Target, an Hpt domain-containing protein from Parvularculaceae (possibly a single domain of it): MTAASAIDFNHLNKYVMGDDTLRDEVLSIFVEQLGMLLEKFDPAIDDYSWKNTAHTLKGAARGVGAWDVGDLCQEAETLTGDVGNKEKARKMLLEALKRKSKDVIEAAQNVVGGREEGLINV

Starting nanobody (VHH): QVQLQESGGGLVQPGGSLRLSCAASGSNFKIYHYGWYRQAPGKQREQVATIYPNIPTIYADSVKGRFTISRDNAKNTVYLQMNSLKPEDTAVYYCNAAYFISDDSHGPSWGQGTQVTVSS

Predicted starting complex, target first:
């Protein structure tokens, strides 16, 4: 499988200045935002809504170090205008985005849940 | 800002092959995906093949298995290898590219087109 982490925790820790409580809050907010934005991603919606949703998620994802999600969102922004097979391309991109988002959510929840529970293997 | 130049079109007999090229030029840009489109006389422009960084290549059903899109990122060039050509492939072929300048979306750019004629 890919060597790339779902979340770049080196980046995120710099962003939150090593504050574990702030990190967990940022991750929890991002997971909620990710879920809400993914519900808005409909391959058949108008270009403005599609691009705006992609742009918003791109910024949030890059903020927390979810680089793969950010990169997919950047590609999503290009699926507007006179693009042939646009709905099919959007469907395929959304499927990839949902898969990467699942990895991000699991990584975030492991950090937040592991911190609260102590040890994962207990 | 991005200028696209297609080449490689021409006259070919049915069953023949052609390789189209699309060279991108300009400054300070990053090409994210390329597409080949075609427009036959009296018809609307249709997507032929699009190559993406993060999702599978998309081909029109009418060319699947006969055409192959590829890219050379070092040369900012995309190719369309067209095999087993049929008279219905006769059209002007256009390249387009989606690009960004430093994360700013700029949208697609189009070339001027290259004529492909498949005829006895």
């Amino acid at each position: 499988m890919t060597a790339a982490s779902a979340i770049d925790f080196n980046h995120l820790n710099k962003y939150v200045m090593g504050d574990d409580t702030l990190r967990d809050e940022v991750l929890s907010i991002f997971v909620e935002q990710l879920g809400m934005l993914l519900e808005k991603f409909d391959p058949a919606i108008d270009d403005y809504s599609w691009k705006n949703t992609a742009h918003t998620l791109k910024g949030a994802a890059r903020g927390v170090g979810a680089w793969d999600v950010g990169d997919l969102c950047q590609e999503a922004e290009t699926l507007t205008g006179d693009v042939g097979n646009k709905e099919k391309a959007r469907k395929m991109l959304l499927e990839a985005l949902k898969r990467k988002s699942k990895d991000v959510i699991e990584a975030a929840q492991n950090v937040v849940g592991g911190r609260e529970e102590g040890l994962i293997n207990v | 800002q991005v200028q696209l130049q297609e080449s490689g079109g021409g006259l070919v007999q049915p069953g023949g092959s052609l390789r189209l090229s699309c060279a991108a030029s300009g400054s300070n840009f990053k090409i994210y995906h390329y597409g080949w489109y075609r427009q036959a006389p009296g018809k609307q422009r249709e997507q032929v093949a699009t190559i993406y960084p993060n999702i599978p290549t998309i081909y029109a059903d009418s060319v699947k298995g006969r055409f192959t899109i590829s890219r050379d990122n070092a040369k900012n060039t995309v190719y369309l290898q067209m095999n087993s050509l049929k008279p219905e492939d006769t059209a002007v072929y256009y390249c387009n590219a989606a690009y960004f300048i430093s994360d700013d979306s700029h949208g697609p750019s189009w070339g001027q087109g290259t004529q492909v004629t498949v005829s006895s």

The site was a mostly helical surface of the target, running from D71 to L93 and taking in a loop from L79 to N85, with K51, K58 and R62 nearby. The nanobody's CDR1 and CDR3 met the target around Q74 and T78, and CDR3 also reached K51 and R62. CDR2 lay across the target's L72, E75, A89, M92 and L93, while framework residues Y37 and Q47 touched the target's loop. Residues are numbered sequentially along each chain, not by an antibody scheme.

All structures and changes in binding described here were computed, not measured. Each trial was compared with the parent sequence, meaning the best design up to that point.

Trial 1 was N54→L in CDR2. The asparagine had rested against the target's L72 and hydrogen-bonded to E75 through both its side chain and its backbone. Predicted binding was weaker, and the starting design remained the parent sequence. The variant could not be placed reliably on the target. Leucine cannot make the side-chain hydrogen bond, which may have mattered in this particular sequence.

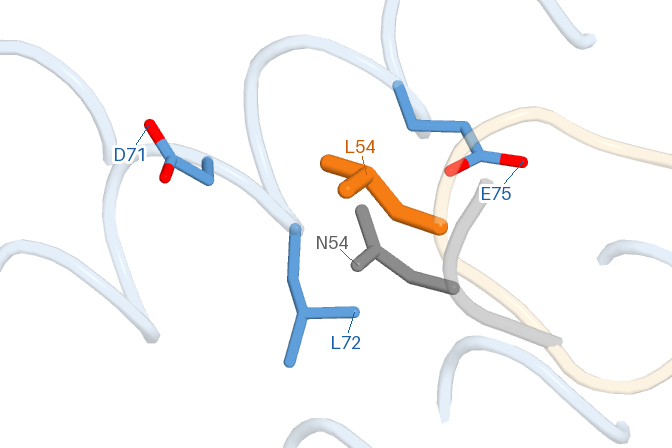
N54→L beside the target's D71, L72 and E75, with the old side chain in gray, the new one in orange and target residues in blue. Here and below, any dashes link polar atoms that lie close in one sampled model; the text counts only contacts that most of the models share.

Trial 2 made the edit I58→Y at the far end of CDR2, where isoleucine had packed against N85, K88, A89 and M92 of the target. The modelled interface deteriorated. No dependable binding position emerged, so there were no new contacts to inspect. A long, flat ring with a hydroxyl probably suited this spot less well than a compact, branched side chain.

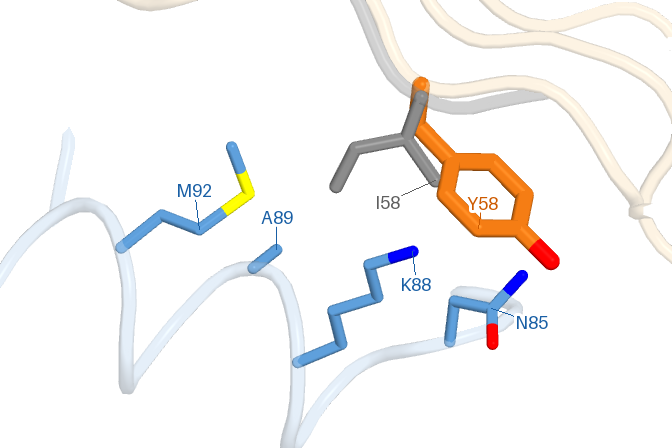
I58→Y overlaid on the parent sequence's pose, with target residues N85, K88, A89 and M92.

In trial 3, Y52→V replaced a CDR2 tyrosine that had lain against the target's E75 and A89. The result was weaker predicted binding, with the nanobody's placement uncertain. Valine is much shorter and probably could not span the space between those residues.

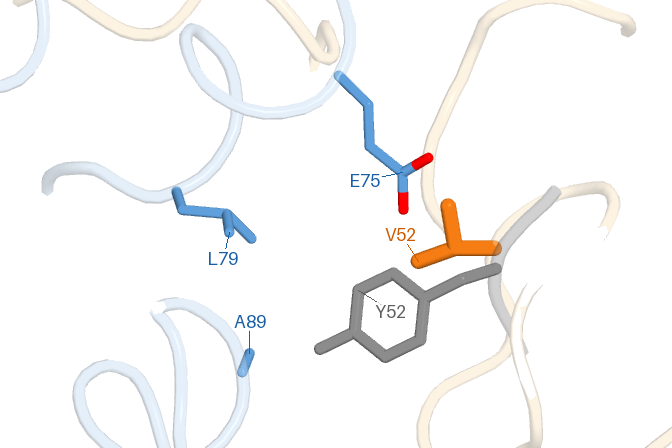
Y52→V overlaid on the parent sequence's pose, near the target's E75, L79 and A89.

Trial 4, D103→E, lengthened a CDR3 side chain that had formed a salt bridge with the target's R62. The modelled interface improved, and the variant became the parent sequence. The glutamate paired with both K58 and R62 of the target, so the extra methylene seems to have carried the same charge within reach of more of this basic patch.

Contacts shifted elsewhere too. The nanobody's H33 traded its packing against the target's T78 for a hydrogen bond to that residue's backbone. Y37 of the nanobody moved its packing from the target's G84 to V83, and Y52 gained contact with the target's L79.

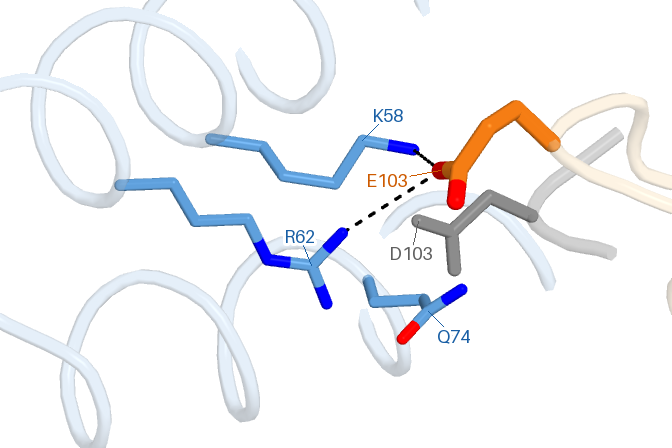
D103→E with the target's K58, R62 and Q74.

Trial 5 tested F100→W in CDR3. The phenylalanine had sat against Q74, E77 and T78 on the target helix. Predicted binding was much weaker, and no trustworthy complex was obtained. The larger indole may have been harder to seat against this stretch of helix than the phenyl ring.

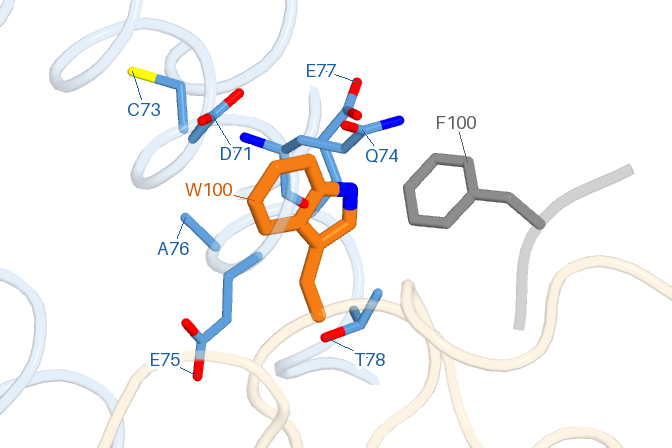
F100→W overlaid on the parent sequence's pose, along the target helix from D71 to T78.

Trial 6 applied N54→L to the parent sequence that now carried E103. The asparagine still touched the target's L72 and made its side-chain and backbone hydrogen bonds to E75. The modelled interface deteriorated sharply, again leaving the binding position unresolved. The longer acid in CDR3 was evidently not enough to make this CDR2 edit tolerable.

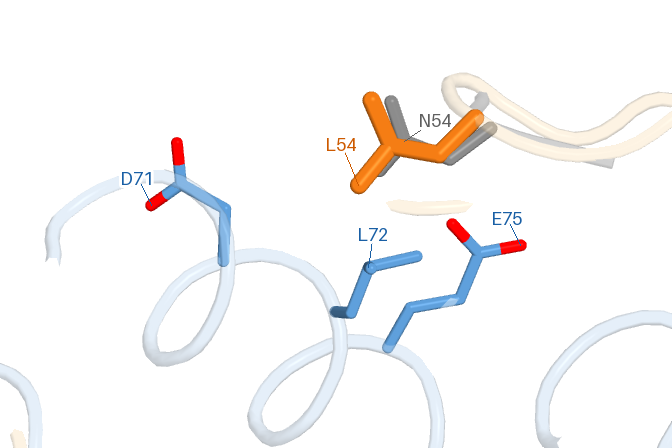
N54→L with the target's D71, L72 and E75.

Trial 7, P56→W, changed a CDR2 proline whose contact was with the target's M92. Predicted binding became much weaker, and the variant had no well-defined place on the target. Tryptophan both adds bulk and removes proline's restraint on the backbone, and this trial alone could not separate the two effects.

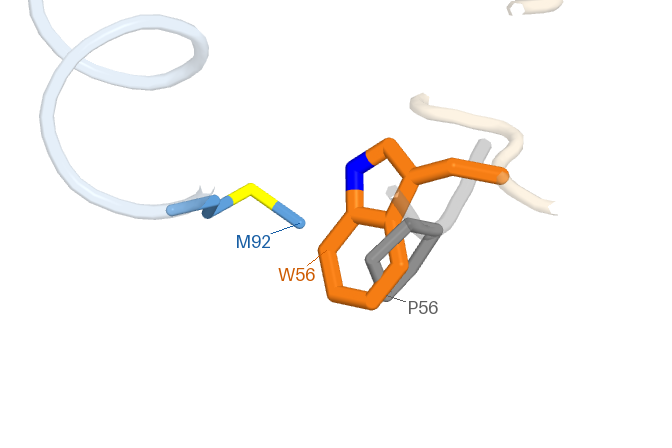
P56→W overlaid on the parent sequence's pose, next to the target's M92.

In trial 8, the same proline against the target's M92 underwent the edit P56→A. The modelled interface deteriorated greatly, with no reliable arrangement of the two proteins. Since alanine is small, crowding could not be the common explanation, and loss of the proline ring looked more likely.

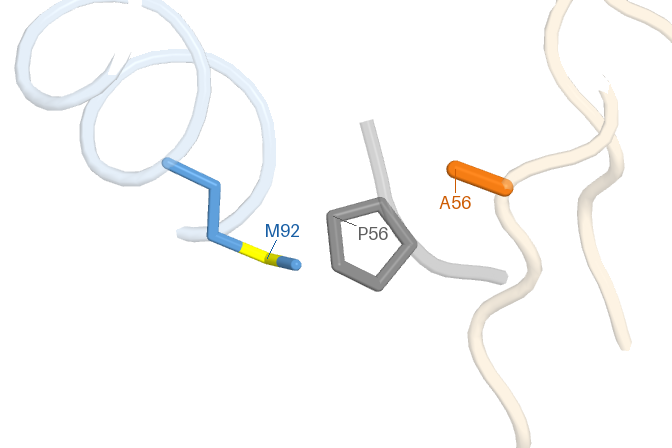
P56→A overlaid on the parent sequence's pose, with the target's M92.

Trial 9 was P56→M, which put a flexible, nonpolar side chain where proline had touched the target's M92. Here too predicted binding was far weaker, and the placement was uncertain. Nonpolar character alone did not replace proline, which suggested that the ring helped shape the CDR2 turn and position its neighbours.

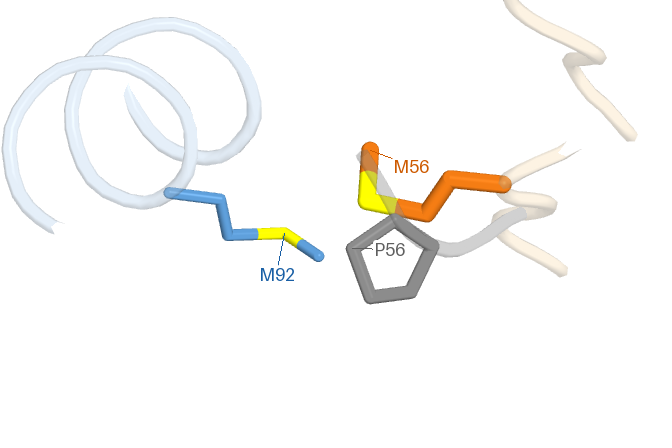
P56→M overlaid on the parent sequence's pose, beside the target's M92.

Trial 10 moved to CDR3 with P108→S. This proline had leaned on V83 in the target's loop. A large deterioration of the modelled interface followed, and no credible complex was found. Serine is polar and allows the backbone more freedom, so the edit may have cost a nonpolar contact, some stiffness at the base of CDR3, or both.

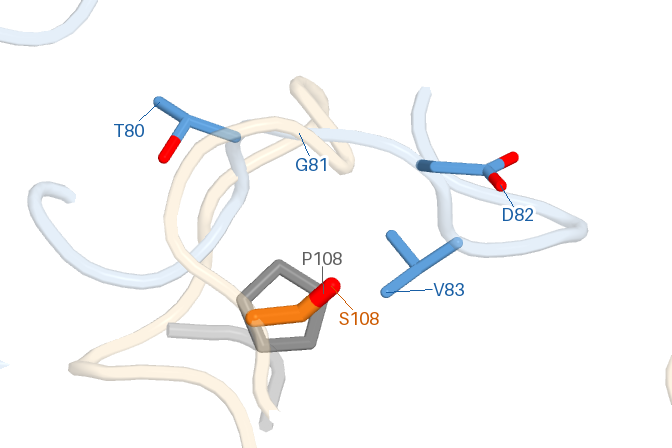
P108→S overlaid on the parent sequence's pose, near the target's T80, G81, D82 and V83.

Trial 11 introduced I55→K in CDR2, where isoleucine had nestled against the target's A89, M92 and L93. Predicted binding was far weaker, and the variant could not be positioned with confidence. Those target side chains form a nonpolar patch, which would offer little compensation for stripping water from a charged amine.

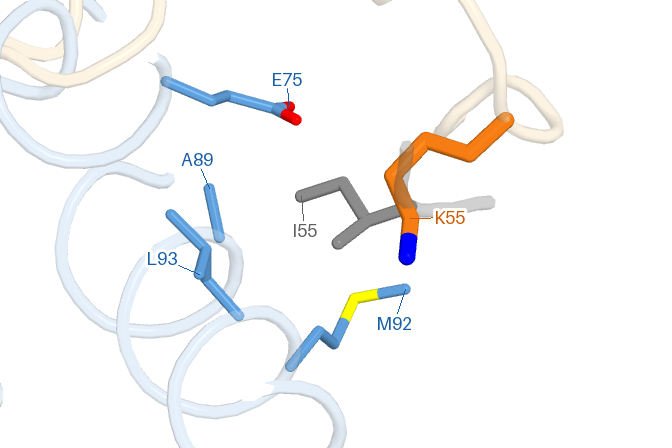
I55→K overlaid on the parent sequence's pose, with the target's E75, A89, M92 and L93.

For trial 12, I55→F placed an aromatic ring where the isoleucine had met the target's A89, M92 and L93. The modelled interface deteriorated severely, again without a settled binding position. Taken with the lysine result, this suggested that the patch favored isoleucine's size and branched shape as well as its nonpolar character.

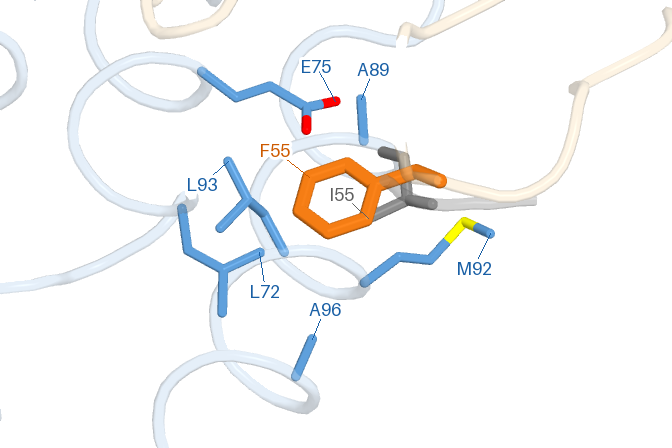
I55→F overlaid on the parent sequence's pose, among the target's L72, E75, A89, M92, L93 and A96.

Trial 13, I58→V, took a methylene from the CDR2 residue that had contacted N85, K88, A89 and M92 of the target. Predicted binding was much weaker, and no reliable structure of the complex resulted. With both the larger tyrosine and the smaller valine disfavored, the position appeared to need a close fit, though no contacts were available to explain so large a loss from so small a change.

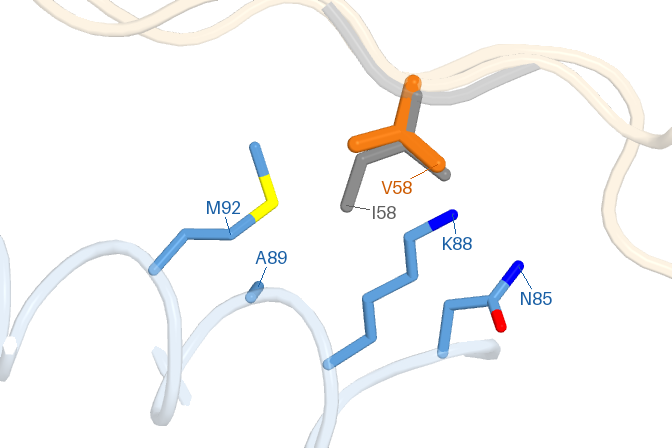
I58→V overlaid on the parent sequence's pose, with the target's N85, K88, A89 and M92.

Trial 14 turned to CDR1 with Y32→M. The tyrosine had hydrogen-bonded to the target's Q74 and packed against Q74, E75 and T78. Predicted binding was much stronger, and the new parent sequence carried Y32→M/D103→E.

Methionine kept the packing against the same target residues but gave up the hydrogen bond. Elsewhere, the nanobody's H33 lost its hydrogen bond to the side chain of the target's T78, its Y37 came off the target's V83, and its E103 lost the salt bridge to the target's R62. These losses do not explain the gain. One possibility is that a slim, flexible side chain settled against the helix more easily than a rigid ring.

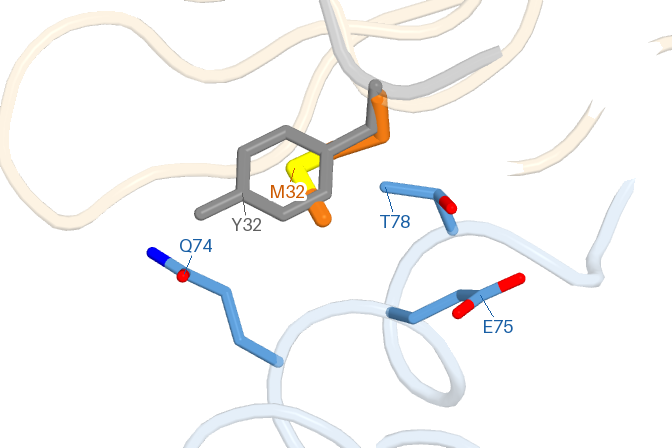
Y32→M against the target's Q74, E75 and T78.

Trial 15 repeated F100→W, now alongside M32. The CDR3 phenylalanine still lay on the target's Q74, E77 and T78. The modelled interface deteriorated, though less steeply than in trial 5, and F100 was kept. This time the complex was well defined, and tryptophan touched the same target residues that phenylalanine had. The extra bulk found no new partner, consistent with the smaller ring being the better fit in both backgrounds.

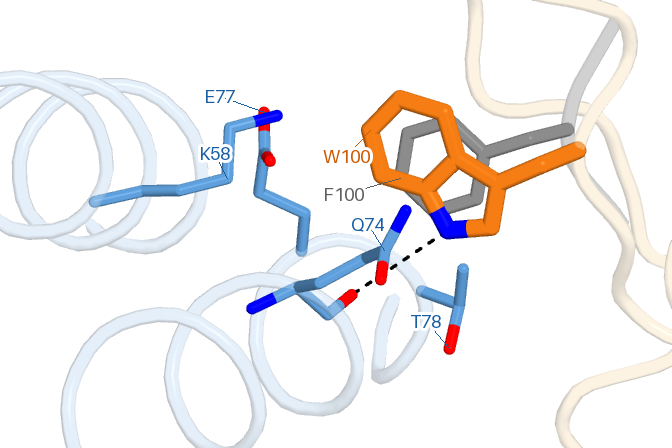
F100→W with the target's K58, Q74, E77 and T78.

Trial 16 made the edit P56→V, at the CDR2 proline that still rested on the target's M92. Predicted binding was far weaker, and the nanobody's placement was again uncertain. Valine is close to proline in size but does not close a ring onto the backbone. Its result, like those of tryptophan, alanine and methionine, pointed to a role for proline in holding the turn.

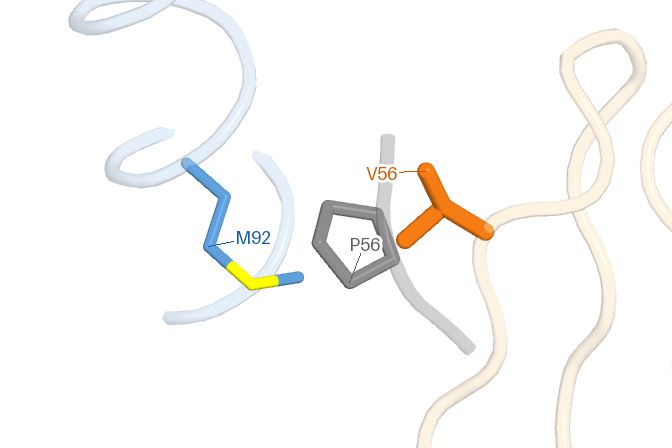
P56→V overlaid on the parent sequence's pose, by the target's M92.

Trial 17 applied N54→L to the parent sequence carrying M32 and E103. As before, the asparagine had touched the target's L72 and hydrogen-bonded to E75 by side chain and backbone. The modelled interface improved, and the edit was carried forward. Leucine kept the backbone hydrogen bond to the target's E75 and packed against D71, L72 and E75, while the nanobody's S105 gained contact with the target's E77.

The only sequence difference from trial 6 was Y32→M, so the value of leucine depended on that edit. Positions 32 and 54 of the nanobody both touched the target's E75. Methionine may have let the loops sit so that leucine's broader packing outweighed the lost side-chain hydrogen bond, a trade that did not pay with tyrosine present.

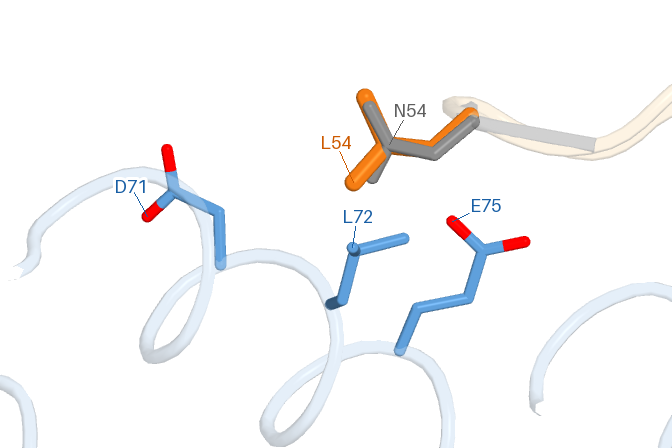
N54→L alongside the target's D71, L72 and E75.

The best design overall was Y32→M/N54→L/D103→E, with a confidently modelled interface and much stronger predicted binding than the starting nanobody.

Final sequence: QVQLQESGGGLVQPGGSLRLSCAASGSNFKIMHYGWYRQAPGKQREQVATIYPLIPTIYADSVKGRFTISRDNAKNTVYLQMNSLKPEDTAVYYCNAAYFISEDSHGPSWGQGTQVTVSS

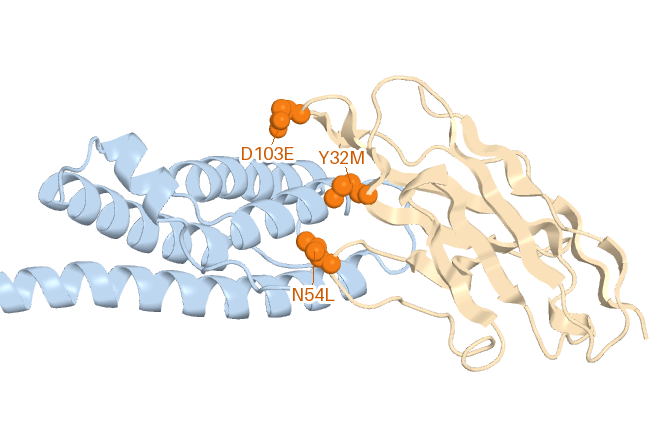
The whole final complex, with the target in pale blue, the nanobody in pale orange and the side chains that differ from the start as orange spheres.

For this target, the predictions favored close nonpolar packing along the helices. On the face from D71 to T78, that meant a flexible methionine at nanobody position 32, phenylalanine rather than tryptophan at 100, and leucine at 54 only once M32 was present. Around the target's A89, M92 and L93, they favored keeping the nanobody's Y52, I55, P56 and I58. P108 was likewise preferred to serine against the target's V83.

Toward the target's basic patch, glutamate was favored over aspartate at position 103, and it paired with K58 in the final model. Other polar contacts in that model were never tested by editing. They joined the nanobody's H33, Y37, R45, Q47 and S105 to the target's T78, G84, D82, N85 and K51, respectively. The nanobody's K64 lay close to the like-charged K88 of the target, and was also untested.

The predictions argued against replacing either proline, putting a positive charge or an aromatic ring at 55, shrinking 52, or changing the size of 58. They also cautioned against judging position 54 apart from position 32.